# An antibody Fv against Enhancer of rudimentary homolog

The binder covers a largely helical surface of Enhancer of rudimentary homolog. One helix carries a row of acidic side chains, another mixes charges with a tyrosine, and a short loop lies at the edge. All structures here are predicted, and every effect on binding is computed from them rather than measured.

Target sequence: INLYFCVWLVFQSHTILLVQPTKRPEGRTYADYESVNECMEGVCKMYEEHLKRMNPNSPSITYDISQLFDFIDDLADLSCLVYRADTQTYQPYNKDWIKEKIYVLLRRQAQQASK

Starting binder: VH: EVQLQESGPSLVKPSQTLSLTCSVTGDSITIISLSWIRKFPGNKLEYMGYITNFGDTHYHPSLKSRISITRDTSKNQHYLQLSSVTTEDTATYYCANKRGEYWGEGTLVTVSA VL: DIVLTQSPATLSVTPGDSVSLSCRASQSVFFHMHWYQQKSHESPRLLIKYLDNLASGIPSRFSGSGSGTDFTLSINSVETEDFGMYFCQQVYNGRRTFGGGTKLEIK

Numbering runs sequentially along each chain, not by an antibody scheme. At the outset, the heavy chain faces the target's Asp70, Asp73 and Asp74 and its loop residues Thr22 and Lys23. The light chain reaches from target Asp64 and Phe69 across to the helix running from Asp96 to Arg107. Each trial alters the incumbent, the best design so far, and is compared with it.

## The light chain around target Phe69

Q: What comes of changing light lysine 49 to arginine, in the framework?

A: The change is expected to hurt. Lys49 forms a salt bridge with target Asp64 and rests against target Ser66, whereas the arginine variant has no reliable pose. Since the charge is preserved, the broader guanidinium group may simply fit less well.

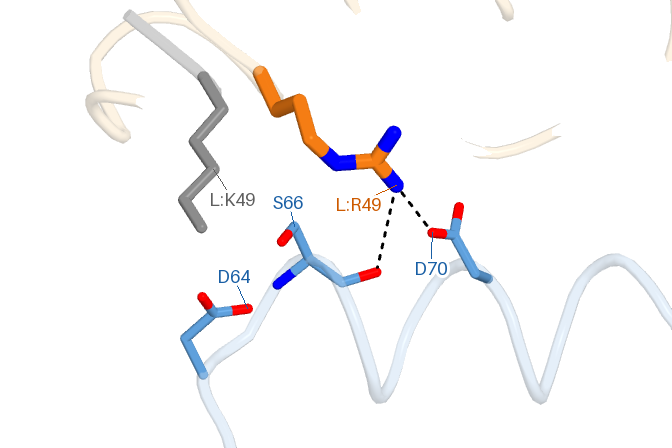
Light lysine 49 to arginine beside target Asp64, Ser66 and Asp70, with the old side chain gray, the new one orange and target residues blue. Dashes in these pictures mark polar contacts in a single prediction; a bond that most other predictions lack is treated as absent in the text.

Q: How does light phenylalanine 31 to isoleucine, in CDR-L1, fare?

A: It gives a better predicted binder and becomes the incumbent. The ring lies against target Phe69, Glu100 and Tyr103, and isoleucine keeps the latter two. Light His32 gains a hydrogen bond to target Glu100 and contact with target Asp96, and heavy Phe54 meets target Asp74, although light Arg96 loses its salt bridge to target Asp73. A smaller hydrophobic side chain may let the loop settle more snugly.

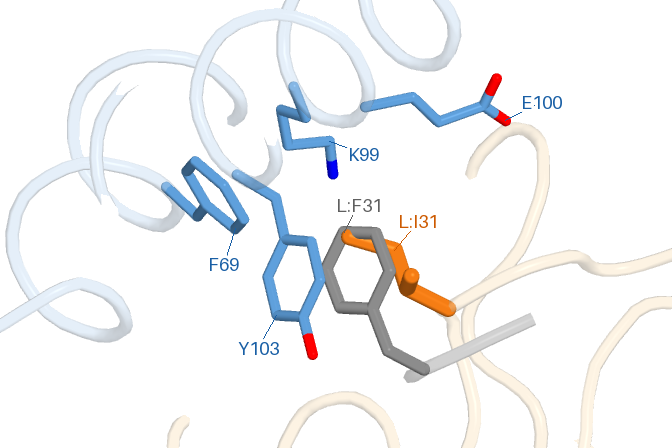
Light phenylalanine 31 to isoleucine, with target Phe69, Lys99, Glu100 and Tyr103.

## The two CDR2 loops

Q: What about heavy threonine 52 to isoleucine, in CDR-H2?

A: Predicted binding is essentially unchanged, so the incumbent stays. Threonine only grazes target Asp74, while isoleucine sits against it. A hydrocarbon side chain probably has little to offer a carboxylate.

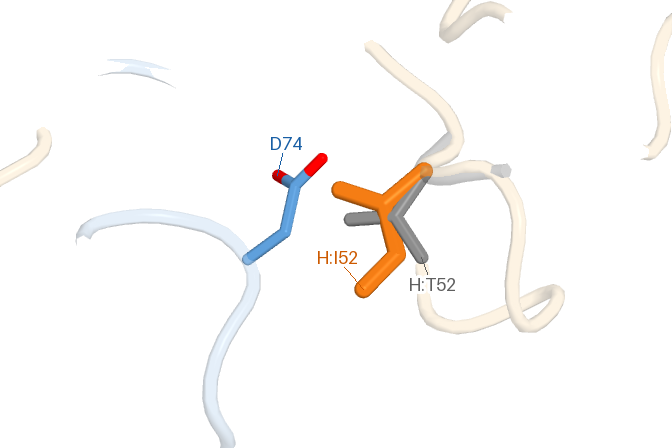
Heavy threonine 52 to isoleucine, next to target Asp74.

Q: What follows from light alanine 55 to arginine, in CDR-L2?

A: The change is computed to be strongly favorable and is carried forward. Neither residue holds a steady contact with the target here, but the heavy chain's contacts shift. Heavy Arg99 gains a salt bridge to target Asp74, heavy Phe54 moves from that residue to target Ala76, and heavy Glu101 approaches the like-charged target Asp70. Heavy Ser33 and Asp56 let go of target Asp74 and Lys23, respectively.

These mixed shifts do not clearly explain the gain. Extra positive charge near an acidic surface is one possibility.

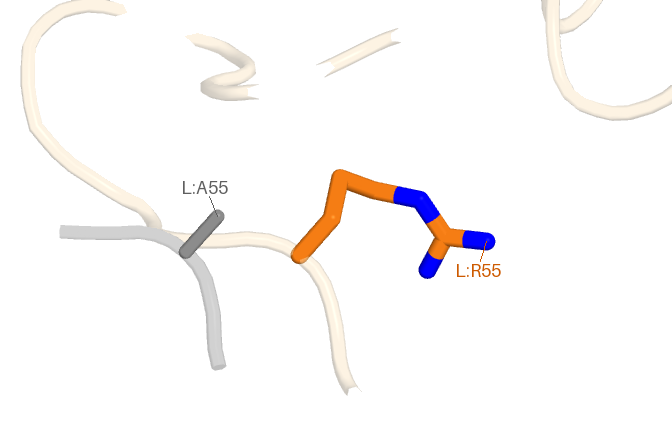
Light alanine 55 to arginine, with no target residue near enough to draw.

## The light chain along the helix from target Asp96 to Arg107

Q: What does light histidine 32 to phenylalanine, in CDR-L1, do?

A: It makes a far poorer predicted binder. Histidine contacts target Asp96, Lys99 and Glu100, and hydrogen bonds to Glu100. Phenylalanine trades Asp96 for target Phe69 and cannot form that bond.

Light Phe30 gains target Tyr103, but light Ile31 loses target Phe69 and Glu100, both of which it touches in the incumbent, and light Tyr50 loses a hydrogen bond to target Lys99. This charged pocket seems to need a polar ring.

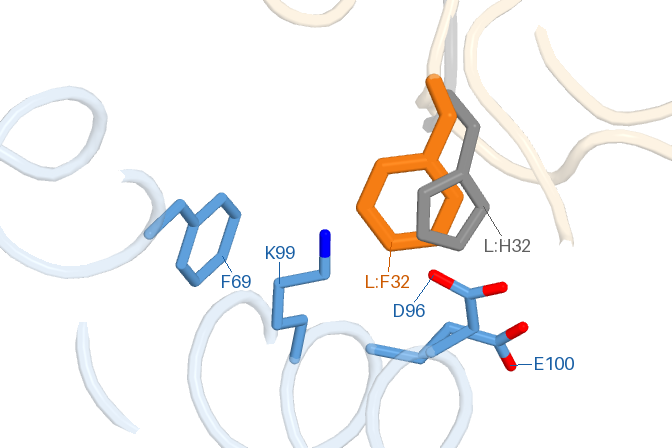
Light histidine 32 to phenylalanine, among target Phe69, Asp96, Lys99 and Glu100.

Q: How does light asparagine 53 to valine, in CDR-L2, turn out?

A: By the model, the variant is much less likely to bind. Asparagine brushes target Ile65, Ser66 and Tyr103, while valine leans on Ile65 alone. That hydrophobic contact looks reasonable and does not explain the drop. The amide may matter for polar interactions or the loop's shape.

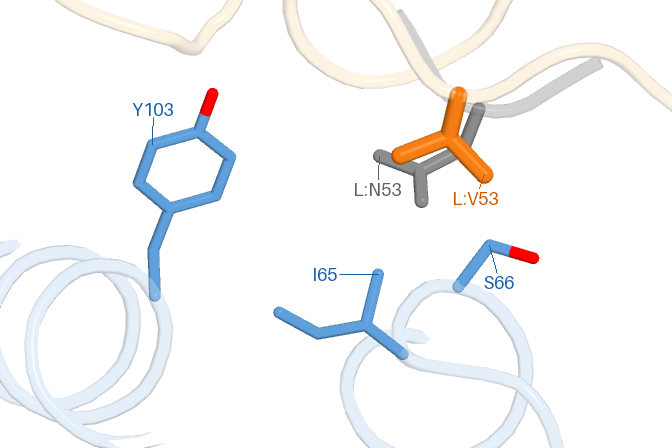
Light asparagine 53 to valine, near target Ile65, Ser66 and Tyr103.

Q: What if light phenylalanine 30 to leucine, isoleucine 31 to arginine and histidine 32 to phenylalanine come together in CDR-L1?

A: The combination is expected to hurt badly. The original residues all contact target Glu100, and together cover target Phe69, Asp96, Lys99 and Tyr103 too. The variant yields no trustworthy pose. Phe32 is already damaging alone, so little can be concluded about Leu30 or Arg31.

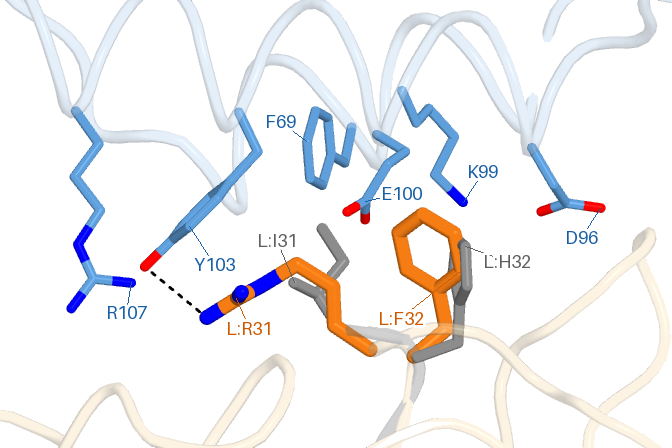
Light histidine 32 to phenylalanine and isoleucine 31 to arginine, with target Phe69, Asp96, Lys99, Glu100, Tyr103 and Arg107.

## The rim of the interface

Q: What results from heavy phenylalanine 54 to glutamine, with light asparagine 53 to tryptophan and light tyrosine 92 to histidine?

A: Together they are computed to be highly unfavorable. Heavy Phe54 covers target Thr22, Lys23 and Ala76, whereas glutamine finds no lasting partner. Light Trp53 spreads over target Ile65, Tyr103 and Arg107, and light His92 adds a hydrogen bond to the existing contact with target Asp96.

Elsewhere, light Lys49 regains target Asp64, but heavy Arg99 loses its salt bridge to target Asp74. Losing the heavy-chain ring or light Asn53 could be costly, though neither is isolated here.

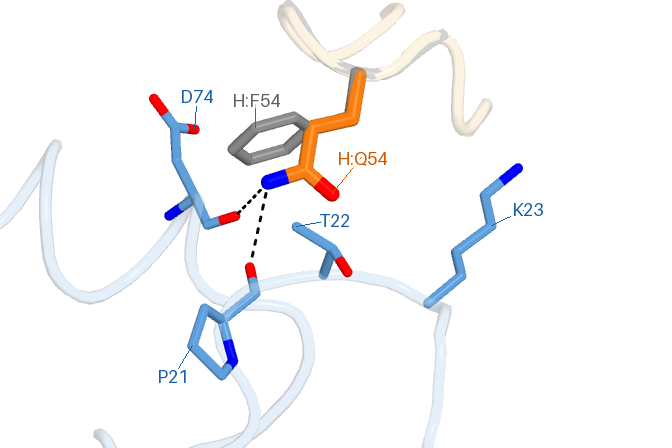
Heavy phenylalanine 54 to glutamine, with the old binder laid onto the new pose, beside target Pro21, Thr22, Lys23 and Asp74.

Q: How do light aspartate 52 to tryptophan, tyrosine 92 to lysine and asparagine 93 to tyrosine fare together?

A: The result is a much poorer predicted binder. In the incumbent, Asp52 in CDR-L2 hydrogen bonds to target Tyr103 and pairs with target Arg107. In CDR-L3, Tyr92 lies against target Asp96, and the backbone of Asn93 hydrogen bonds to it. The model cannot place the variant with confidence. Tryptophan cannot supply the salt bridge, but any of these changes may contribute.

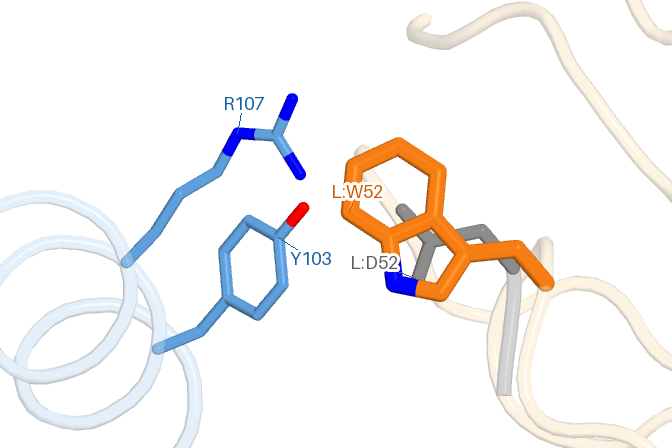
Light aspartate 52 to tryptophan, with target Tyr103 and Arg107.

Q: What happens with light phenylalanine 30 to glutamine, histidine 32 to serine and leucine 51 to phenylalanine?

A: Binding becomes far less likely, by the model. Gln30 keeps the contact with target Glu100 and adds a hydrogen bond, while Phe51 presses on target Tyr103, which leucine only skims. Ser32 merely grazes target Asp96, giving up histidine's hold on target Lys99 and Glu100, and light Ile31 also loses Glu100. Serine may be too short for the pocket, but its share of the loss is unknown.

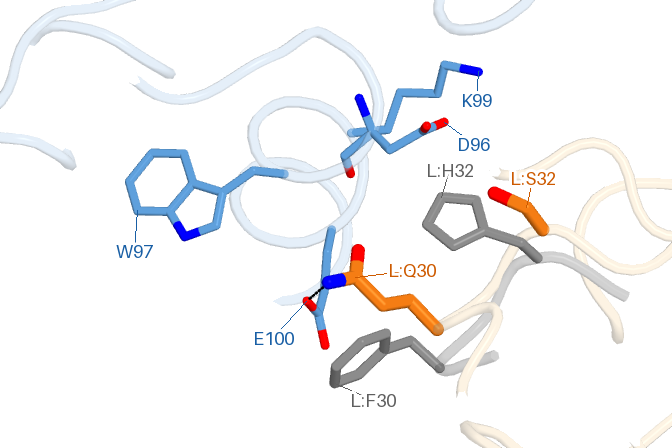
Light histidine 32 to serine and phenylalanine 30 to glutamine, with target Asp96, Trp97, Lys99 and Glu100.

## The target's acidic row and its surroundings

Q: What is the effect of heavy arginine 99 to asparagine, in CDR-H3?

A: It is computed to be about neutral and is not kept. Arginine lies against target Asp70 and forms a salt bridge with target Asp74, while asparagine hydrogen bonds to Asp70. One polar interaction seems able to replace the other, so positive charge is apparently optional here.

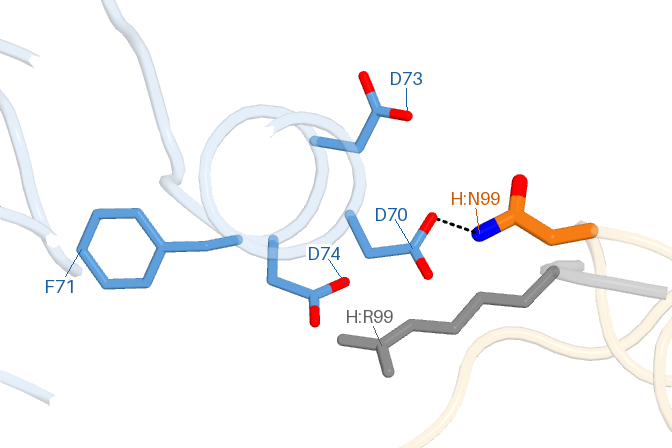
Heavy arginine 99 to asparagine, facing target Asp70, Phe71, Asp73 and Asp74.

Q: And light tyrosine 50 to lysine, in CDR-L2?

A: This change is expected to hurt severely. Tyrosine rests on target Phe69 and Lys99 and hydrogen bonds to target Asp73 and Lys99. With lysine, no dependable pose emerges. Despite the nearby acids, the site probably needs a broad ring, and a positive charge could be repelled by target Lys99.

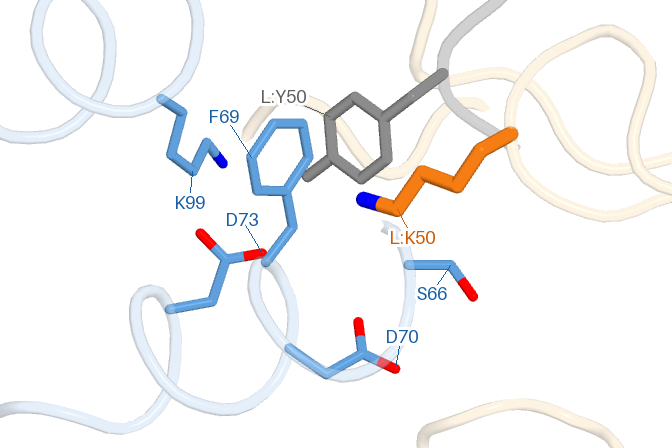
Light tyrosine 50 to lysine, with target Ser66, Phe69, Asp70, Asp73 and Lys99.

Q: Where does heavy asparagine 53 to glutamine, in CDR-H2, lead?

A: The variant is a comparable predicted binder, and the incumbent stands. Asparagine has no stable contact, while the longer glutamine hydrogen bonds to the backbone of target Asp74. Such a bond may gain little over one with water.

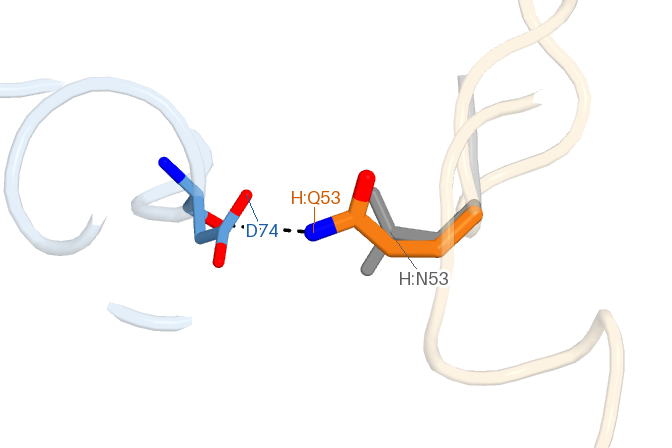
Heavy asparagine 53 to glutamine, beside target Asp74.

Q: What comes of heavy phenylalanine 54 to isoleucine, with light tyrosine 50 to tryptophan and light aspartate 52 to serine?

A: The set is computed to be unfavorable. Heavy Ile54 keeps target Lys23 but loses Thr22 and Ala76. Light Trp50 covers target Ser66, Phe69, Asp73 and Lys99 without tyrosine's hydrogen bonds. Light Ser52 still hydrogen bonds to target Tyr103 but gives up the salt bridge to target Arg107. Each change sacrifices something, so none can be singled out.

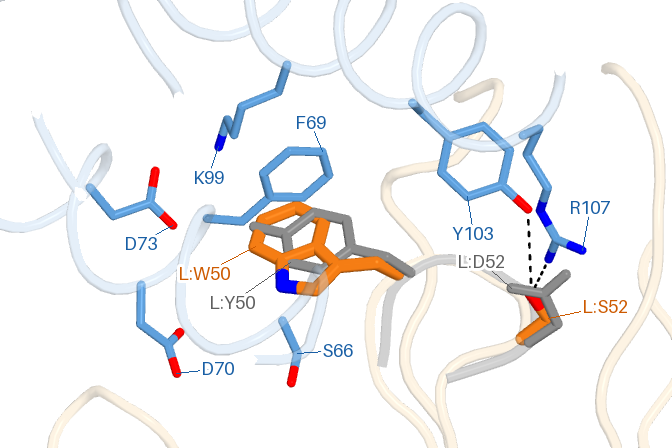
Light tyrosine 50 to tryptophan and aspartate 52 to serine, with target Ser66, Phe69, Asp70, Asp73, Lys99, Tyr103 and Arg107.

## Residues flanking the light-chain contacts

Q: How does light leucine 51 to phenylalanine, in CDR-L2, fare alone?

A: By the model, it leaves the design much less likely to bind. Leucine's faint touch on target Tyr103 becomes a fuller contact, which does not account for the loss. The ring may crowd neighboring loop residues. This change alone could explain the earlier drop seen with light Gln30 and Ser32.

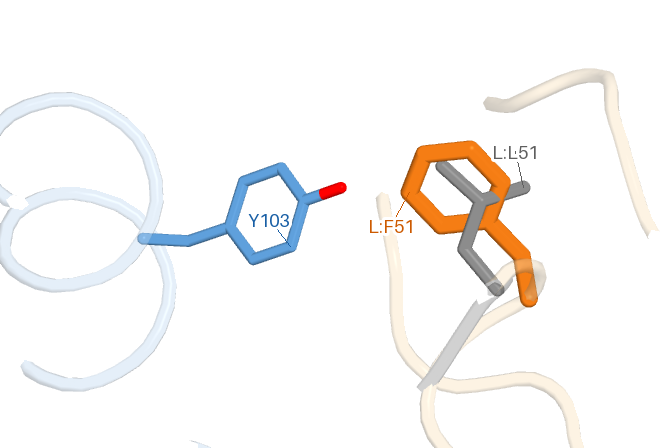
Light leucine 51 to phenylalanine, next to target Tyr103.

Q: What does light valine 91 to threonine, in CDR-L3, do?

A: It gives a poorer predicted binder. Both residues only skim target Asp96, so the contacts offer no explanation. Replacing a methyl group with a hydroxyl may disturb packing within the binder.

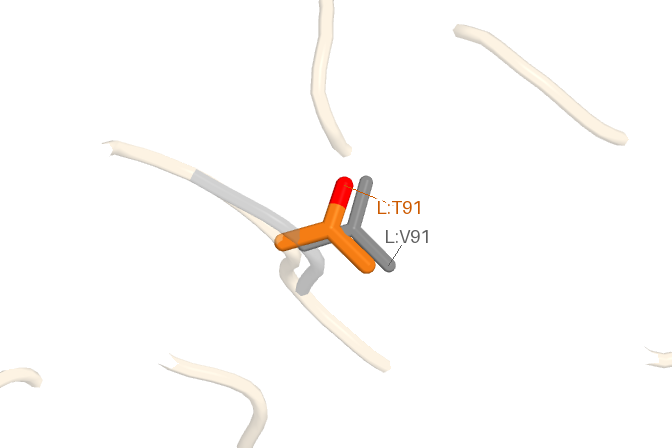
Light valine 91 to threonine, with no target residue within drawing range.

Q: What follows from heavy serine 33 to glycine, with light phenylalanine 30 to histidine and light arginine 96 to isoleucine?

A: The combination is expected to help and becomes the incumbent. Light His30 lies against target Glu100, as phenylalanine does. Heavy position 33 and light position 96 have no steady target contact before or after. Histidine may suit an acidic neighbor better, but the contacts do not reveal which change brings the gain.

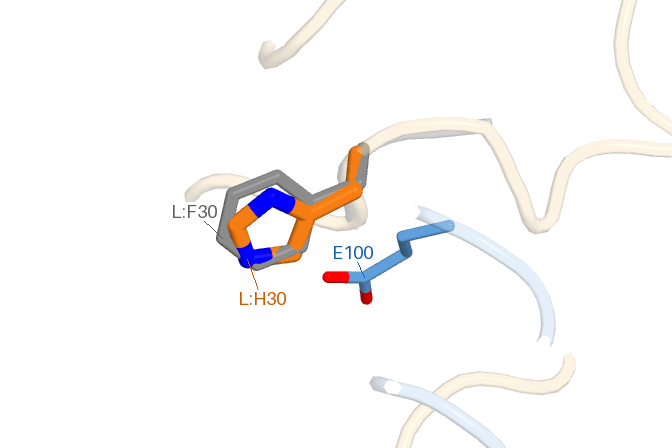
Light phenylalanine 30 to histidine, beside target Glu100.

## What this target wants from a binder

The best design overall carries heavy Gly33 and light His30, Ile31, Arg55 and Ile96. It has a confidently modelled interface and is a far better predicted binder than the start.

Final binder: VH: EVQLQESGPSLVKPSQTLSLTCSVTGDSITIIGLSWIRKFPGNKLEYMGYITNFGDTHYHPSLKSRISITRDTSKNQHYLQLSSVTTEDTATYYCANKRGEYWGEGTLVTVSA VL: DIVLTQSPATLSVTPGDSVSLSCRASQSVHIHMHWYQQKSHESPRLLIKYLDNLRSGIPSRFSGSGSGTDFTLSINSVETEDFGMYFCQQVYNGRITFGGGTKLEIK

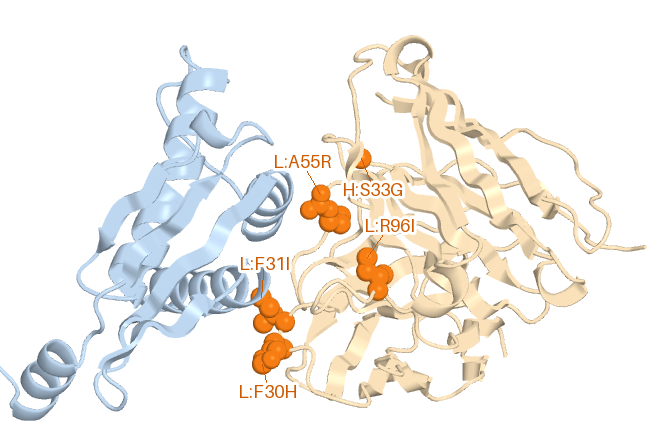
The whole final complex, with the target pale blue, the binder pale orange and side chains that differ from the start as orange spheres.

The predictions favor an interface carried mainly by the light chain. They prefer a compact hydrophobic residue at light 31 against target Glu100 and Tyr103, a histidine at light 32 that hydrogen bonds to target Glu100, and a tyrosine at light 50 across target Phe69 and Lys99.

They also favor arginine at light 55, lysine at light 49 and asparagine at light 53, which in the final model engage target Ser66, Asp70 and Arg107, respectively. Light Asp52 pairing with target Arg107, light Tyr92 on target Asp96 and heavy Phe54 over the target's loop look worth keeping, although they are changed only in combinations.

Heavy positions 52, 53 and 99 tolerate the substitutions tried, with no predicted gain. The changes to avoid are a nonpolar residue at light 32 or 53, lysine at light 50, a bulky ring at light 51, arginine at light 49 and threonine at light 91. On this target, the predictions favor matched shape and polarity over simply adding contact.